Nanobody variants against a Nocardia FCD domain-containing protein

The binder, a nanobody, covers a mostly helical surface of an FCD domain-containing protein from Nocardia. The patch takes in the start of the chain, the helix that follows, and a helical stretch further along the sequence. All structures and binding outcomes here are computational predictions, and none has been measured.

Target sequence: MTWTELHQRTDIVHTVLARAQVDPNDPGLFAGLPDLDRLFGGVDGLLRALANRWDNHLRVKVEQAEFDGKTLVEAYLELAAEQPALRALLDAHTAIGQTTRDRALAR

Starting nanobody: QVQLVESGGGLVQPGGRLRLSCAASGFASGDIVMQWYRQSPGTERELVAAIDIDAGDTDYGDSVKGRFTISRDNAKTTVYLEMNSLKPEDTATYYCSAYYPKKDYWGRGTQVTVSS

Numbering runs sequentially along each chain, without an antibody scheme. Every swap is in the binder, and each variant is built on and compared with the incumbent, the best design so far.

1. Gly30 to His with Tyr99 to Ser gives a large predicted drop in binding. Gly30 in CDR1 only grazes target Arg53, whereas Tyr99 in CDR3 lies against target His7, Thr10 and Asp11 and hydrogen bonds to Asp11. The variant has no reliable pose. Serine's short reach is a plausible cause, though His30 may contribute.

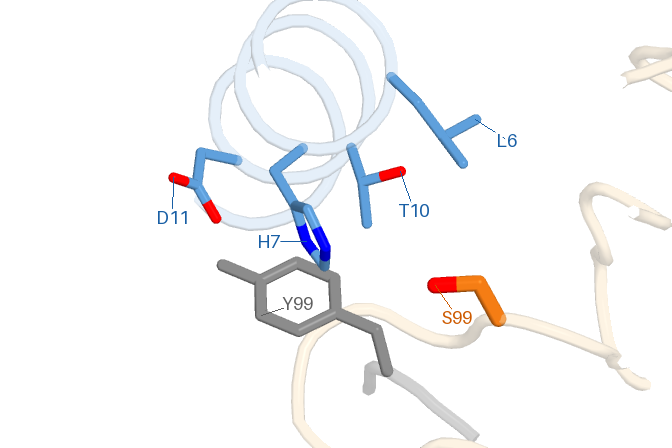
Tyr99 to Ser near target Leu6, His7, Thr10 and Asp11, with the old side chain gray, the new one orange and target residues blue. Dashes in these pictures mark polar contacts in a single prediction; only those that persist from model to model count as bonds in the text.

2. With Gly30 to Asn and Pro101 to Leu, binding would probably be little changed. Asn30 picks up contact with target His57, and Leu101 in CDR3 rests on target His14 as the proline does. The added contact brings no evident benefit, and the starting design stays.

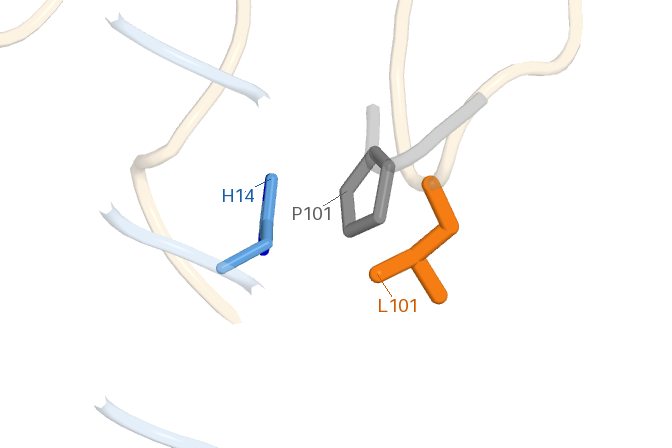
Pro101 to Leu beside target His14.

3. For Asp54 to Glu with Pro101 to Arg, we'd expect much stronger binding than the incumbent's. Asp54 in CDR2 forms a salt bridge with target Arg53 and a hydrogen bond to target His57. Glutamate, one carbon longer, keeps these and also packs against both residues, while Arg101 maintains the contact with target His14. The extra reach may explain the gain, but the swaps are not separated. Both carry forward.

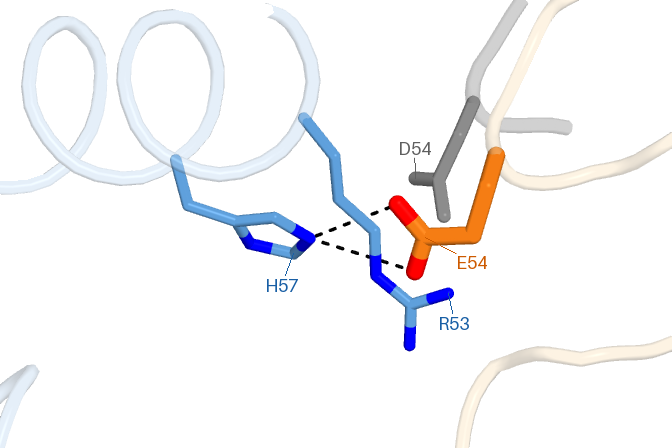
Asp54 to Glu beside target Arg53 and His57.

4. Asp59 to Glu with Tyr99 to Asp is predicted to make a badly impaired binder. Asp59 in CDR2 sits against target Met1 and Thr2 and hydrogen bonds to the backbone of target Trp3, a geometry that a longer side chain could upset. Asp99 would put a negative charge near target Asp11. No dependable pose emerges to distinguish these explanations.

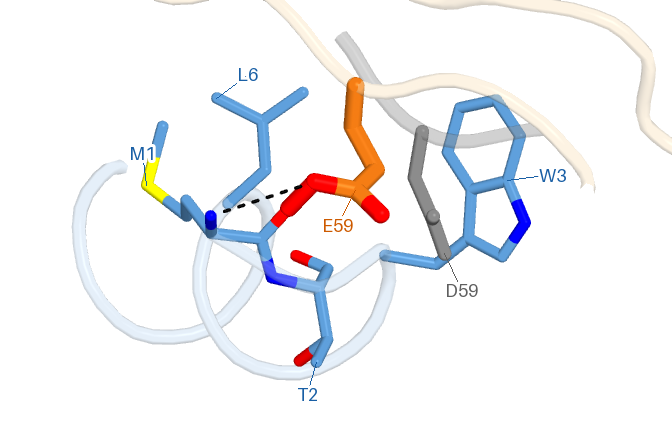
Asp59 to Glu near target Met1, Thr2, Trp3 and Leu6.

5. After Glu54 to Asn and Tyr99 to Leu, the modelled hold on the target is far looser. Neutral asparagine cannot form Glu54's salt bridge with target Arg53, and leucine lacks the hydroxyl that tyrosine can offer target Asp11. Either loss could matter, and the binder's placement becomes uncertain.

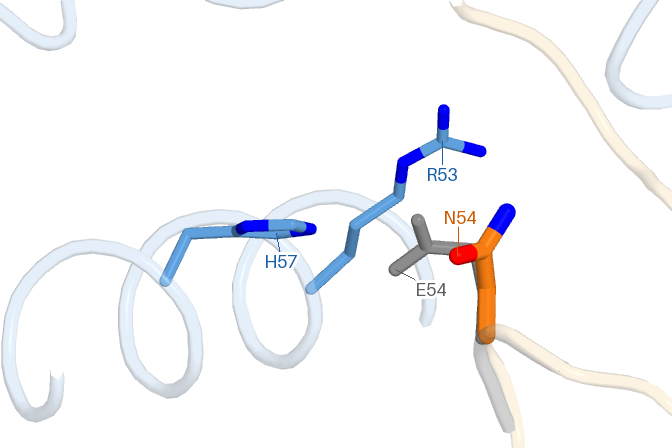
Glu54 to Asn, laid onto the earlier design's pose, beside target Arg53 and His57.

6. Val33 to Ala with Asp57 to Asn brings a steep fall in predicted binding. Val33 in CDR1 nestles against target Leu6, His7 and Thr10, and Asp57 in CDR2 touches target Met1. Alanine may leave a gap against the helix, while asparagine removes a charge. With no credible pose, neither can be singled out.

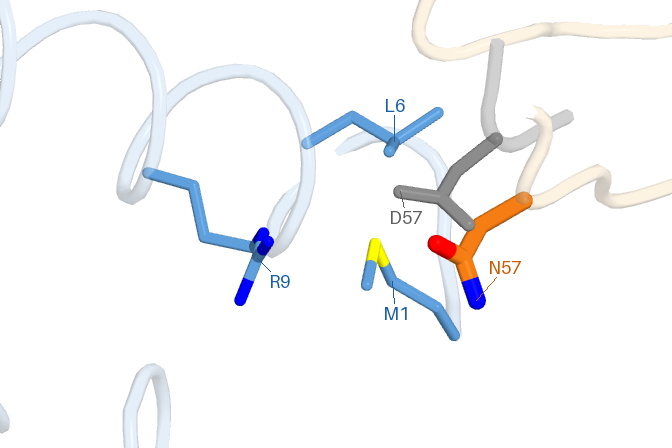
Asp57 to Asn near target Met1, Leu6 and Arg9.

7. With Ile32 to Tyr and Asp57 to Glu, binding would probably be severely compromised. Position 32 in CDR1 still just brushes target Thr10, and position 57 still meets target Met1, so the local contacts explain little. Elsewhere, framework Tyr37 loses its hydrogen bond to target Trp3, which suggests that the larger side chains shift the fit.

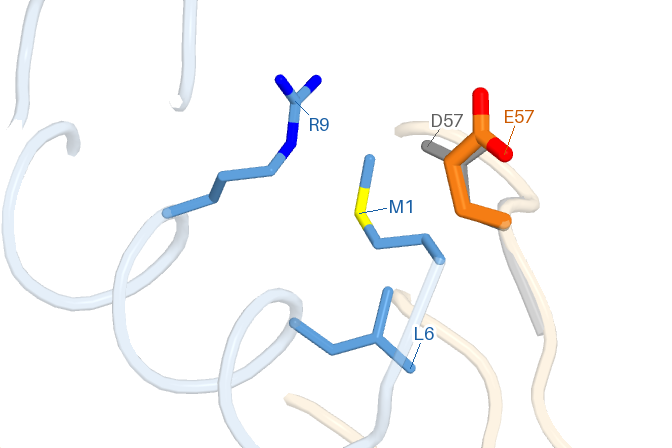
Asp57 to Glu near target Met1, Leu6 and Arg9.

8. For Ser29 to Asp with Asp31 to Asn, both in CDR1, we'd expect stronger binding. Position 29 has no lasting target contact either way. Asp31 forms a salt bridge with target Arg53; Asn31 instead hydrogen bonds to Arg53 and to the backbone of target Thr10, and packs on Thr10 and Val13. An amide can both donate and accept hydrogen bonds, which may suit this spot. The gain comes even though Glu54 loses its own salt bridge to Arg53. Both swaps join the incumbent.

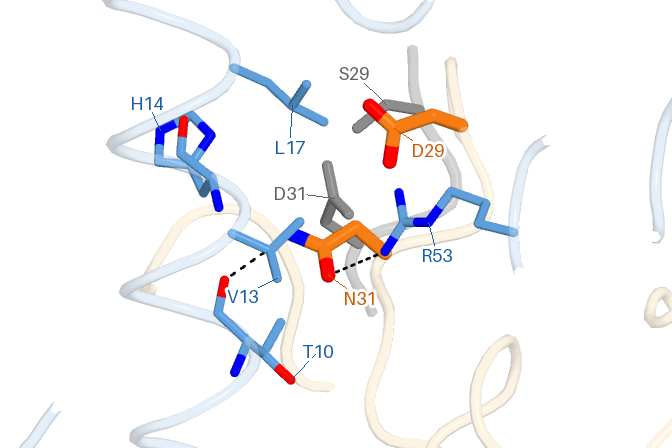
Asp31 to Asn and Ser29 to Asp, with target Thr10, Val13, His14, Leu17 and Arg53.

9. Asp52 to Thr with Ala55 to Tyr, both in CDR2, yields a much poorer binder by prediction. Thr52 packs on target Leu6, which the aspartate only skims. Tyr55 reaches target Ala49 from a position previously without steady contact, and Val33 gains contact with target Thr10. However, Asn31 loses its hydrogen bond to target Arg53, so the added packing may come at the expense of polar fit.

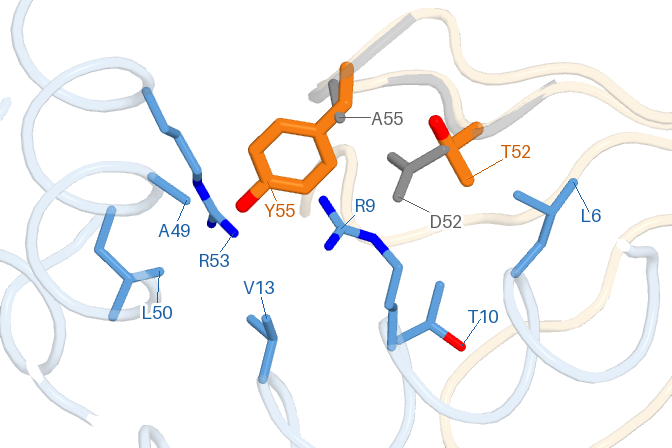
Ala55 to Tyr and Asp52 to Thr, with target residues including Leu6, Thr10, Ala49 and Arg53.

10. After Asn31 to Asp and Glu54 to Asp, the binder is expected to hold on far more loosely. Both positions revert to their starting residues. Asp31 gives up the hydrogen bonds to target Thr10 and Arg53 and makes only glancing contacts. Asp54 forms a salt bridge with Arg53 and keeps the hydrogen bond to target His57, but no longer packs against it. The result supports Asn31 and Glu54 as a pair, and suggests that a salt bridge cannot replace their closer fit.

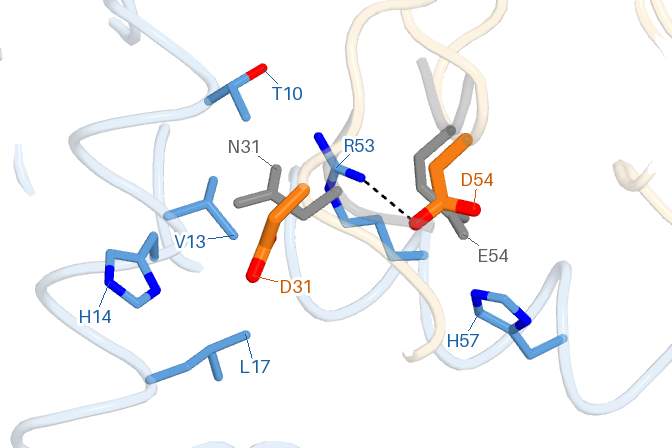
Asn31 to Asp and Glu54 to Asp, with target residues including Thr10, Val13, Arg53 and His57.

11. Glu54 to Asp with Tyr99 to Lys sharply lowers predicted binding. The shorter acid has less reach toward target Arg53 and His57. Lysine could in principle pair with target Asp11, but has no ring to lay against target His7. The complex does not settle into a trustworthy pose.

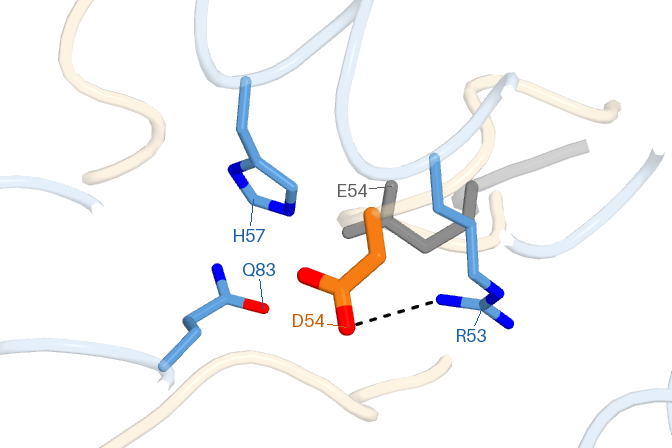
Glu54 to Asp, with target Arg53, His57 and Gln83.

12. With Gly30 to Ser and Ala55 to Ser, binding would probably improve. Ser30 lightly touches target His57, where the glycine has no steady contact, and position 55 still has no regular partner. Val33 regains contact with target Thr10. These small changes do not clearly explain the gain, although the serines might help position their loops. This variant becomes the incumbent.

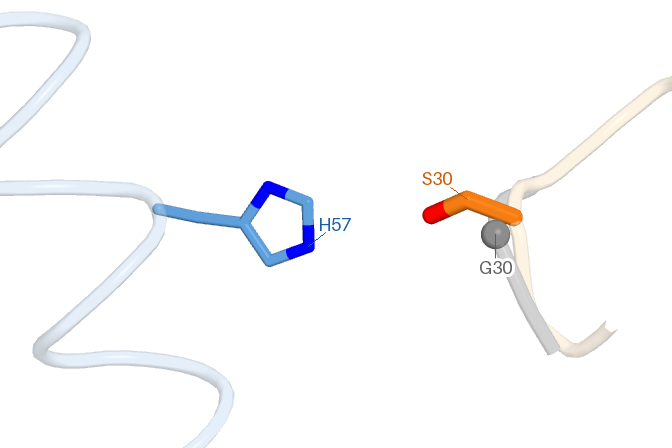
Gly30 to Ser near target His57.

13. For Ala28 to Glu with Ile32 to Leu, we'd expect binding on par with the incumbent's. Position 28 in CDR1 makes no persistent contact with either side chain, and Leu32 grazes target Thr10 just as isoleucine does. Both changes seem peripheral, and neither is kept.

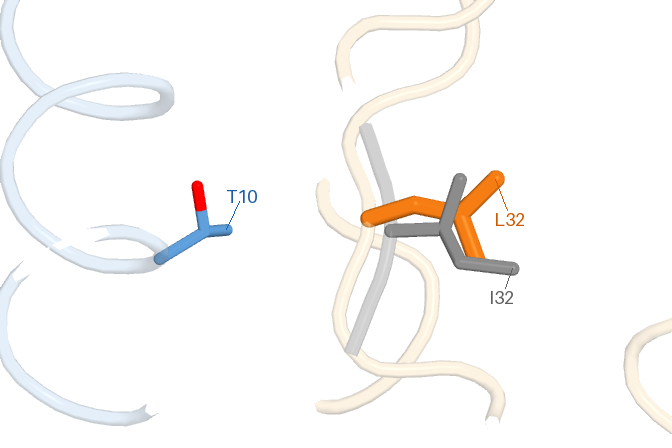
Ile32 to Leu near target Thr10.

14. Asn31 to Lys with Asp59 to Gln is computed to make a far weaker binder. Lysine replaces the amide that bonds to target Thr10 and Arg53 with a positive charge that Arg53 may repel. Glutamine lengthens and neutralizes the side chain that meets the backbone of target Trp3. No convincing pose is found, and either swap could be responsible.

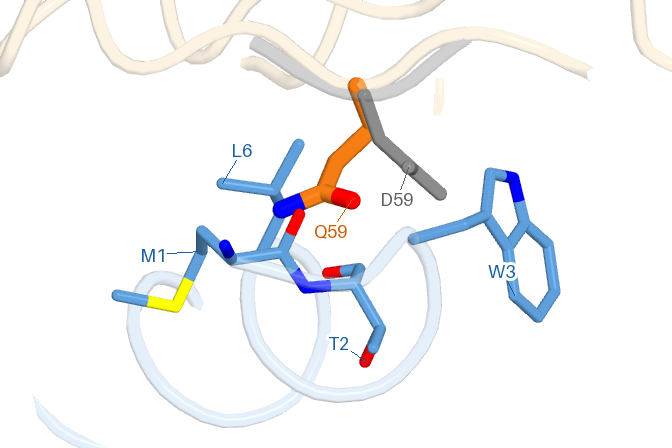
Asp59 to Gln, laid onto the earlier design's pose, near target Met1, Thr2, Trp3 and Leu6.

15. After Tyr99 to Phe and Asp104 to Thr, the predicted grip is much looser. Phenylalanine keeps the ring that lies against target His7 but lacks the hydroxyl for target Asp11, and Asp104 in CDR3 is only at the fringe of His7. The loss of a reliable pose hints that the hydroxyl matters, though Asp104 might also support the loop.

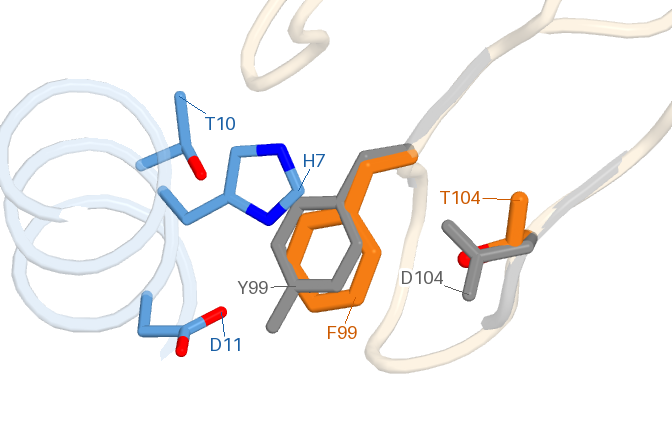
Tyr99 to Phe and Asp104 to Thr, laid onto the earlier design's pose, with target His7, Thr10 and Asp11.

16. Asp59 to Glu with Tyr99 to Pro produces a large decrease in predicted binding. Glutamate again lengthens a side chain fitted against target Met1, Thr2 and Trp3. Proline cannot reproduce tyrosine's hydrogen bond to target Asp11 and may distort CDR3. The pose is too uncertain to assign new contacts.

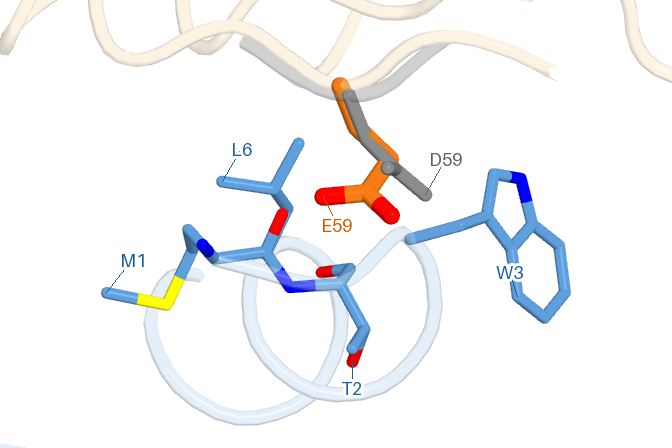
Asp59 to Glu, laid onto the earlier design's pose, near target Met1, Thr2, Trp3 and Leu6.

17. With Asn31 to Arg and Tyr99 to Lys, binding would probably suffer greatly. Long, positive side chains replace neutral residues that hydrogen bond to the target's first helix, and the variant finds no well-defined pose. Arg31 may crowd target Thr10 and Val13 or repel Arg53, while Lys99 again removes the ring beside target His7.

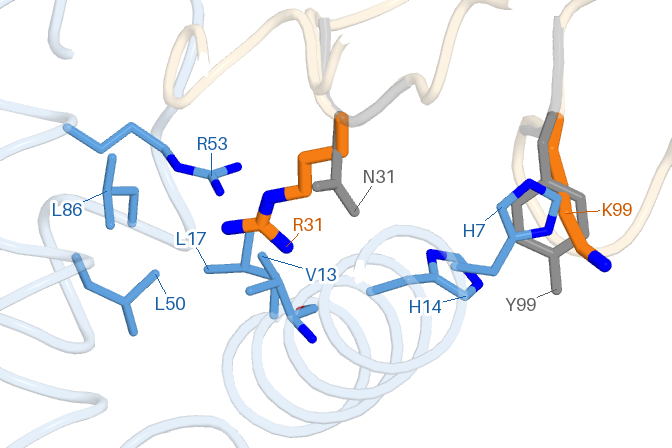
Asn31 to Arg and Tyr99 to Lys, laid onto the earlier design's pose, with target residues including His7, Val13, His14 and Arg53.

18. For Glu54 to Gly with Tyr99 to Leu, we'd expect far weaker binding. In this incumbent, Glu54 again has its salt bridge to target Arg53, along with the hydrogen bond to target His57, and glycine has no side chain to supply either. Leucine offers target Asp11 no polar partner. Weakening both sites plausibly explains why no reliable pose remains.

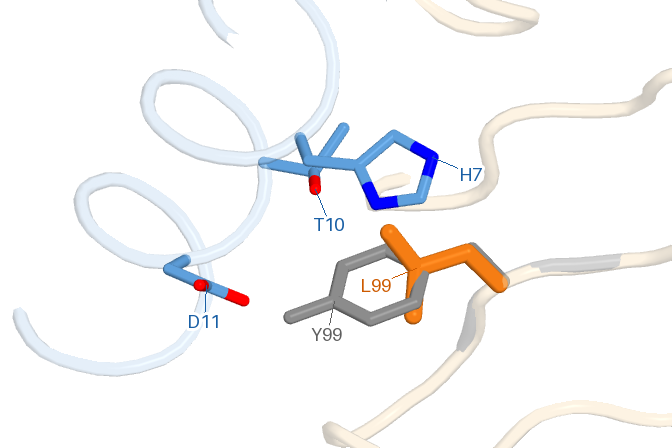
Tyr99 to Leu, laid onto the earlier design's pose, near target His7, Thr10 and Asp11.

19. Val33 to Trp with Gln35 to Leu gives a heavily impaired binder in the prediction. Tryptophan is probably too bulky for valine's place against target Leu6, His7 and Thr10. Leucine cannot make the hydrogen bonds that Gln35 in CDR1 forms with target Trp3 and His7. The placement is uncertain, and the two effects cannot be separated.

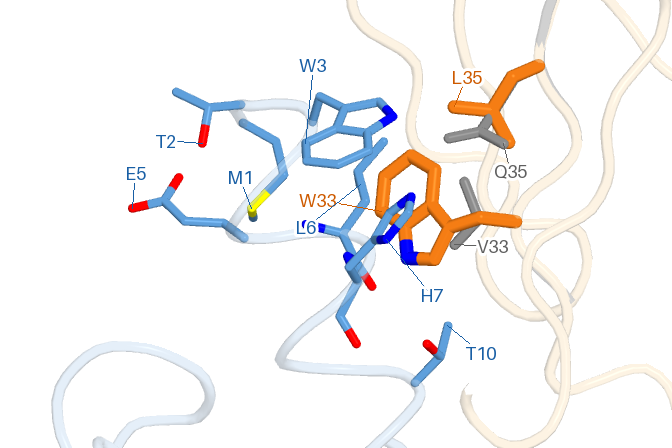
Val33 to Trp and Gln35 to Leu, laid onto the earlier design's pose, with target residues including Trp3, Leu6, His7 and Thr10.

The best design overall is variant 12, which has a confidently modelled interface and is predicted to bind far better than the start. It carries Ser29 to Asp, Gly30 to Ser, Asp31 to Asn, Asp54 to Glu, Ala55 to Ser and Pro101 to Arg.

Final nanobody: QVQLVESGGGLVQPGGRLRLSCAASGFADSNIVMQWYRQSPGTERELVAAIDIESGDTDYGDSVKGRFTISRDNAKTTVYLEMNSLKPEDTATYYCSAYYRKKDYWGRGTQVTVSS

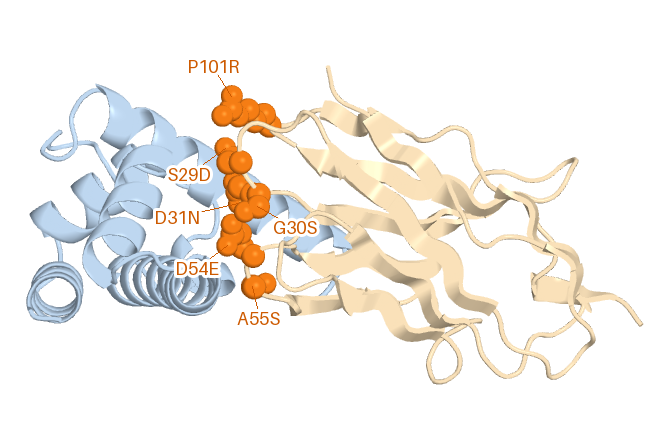
The whole final complex, with the target pale blue, the binder pale orange and side chains that differ from the start as orange spheres.

The predictions favor a close, largely polar fit along the target's first helix. Target Trp3 is held by the binder's Gln35, Tyr37 and Leu47, with a short acid, Asp59, at its backbone. Asp57 touches target Met1 and forms a salt bridge with target Arg9. Compact, hydrophobic Val33 suits target Leu6, His7 and Thr10. Tyr99 offers a ring and a hydroxyl to target His7 and Asp11, with Lys102 also against Asp11. Position 101, over target His14, appears more tolerant.

Around target Arg53, the predictions favor a neutral amide at binder position 31, which also reaches the Thr10 backbone, and a long acid at 54, which also packs on target His57. They weigh against replacing Tyr99, putting a positive charge at 31, shortening 54, lengthening 57 or 59, resizing 33, removing the amide at 35, or adding aromatic bulk at 32 or 55. Because every variant pairs two swaps, each single-position preference remains an inference.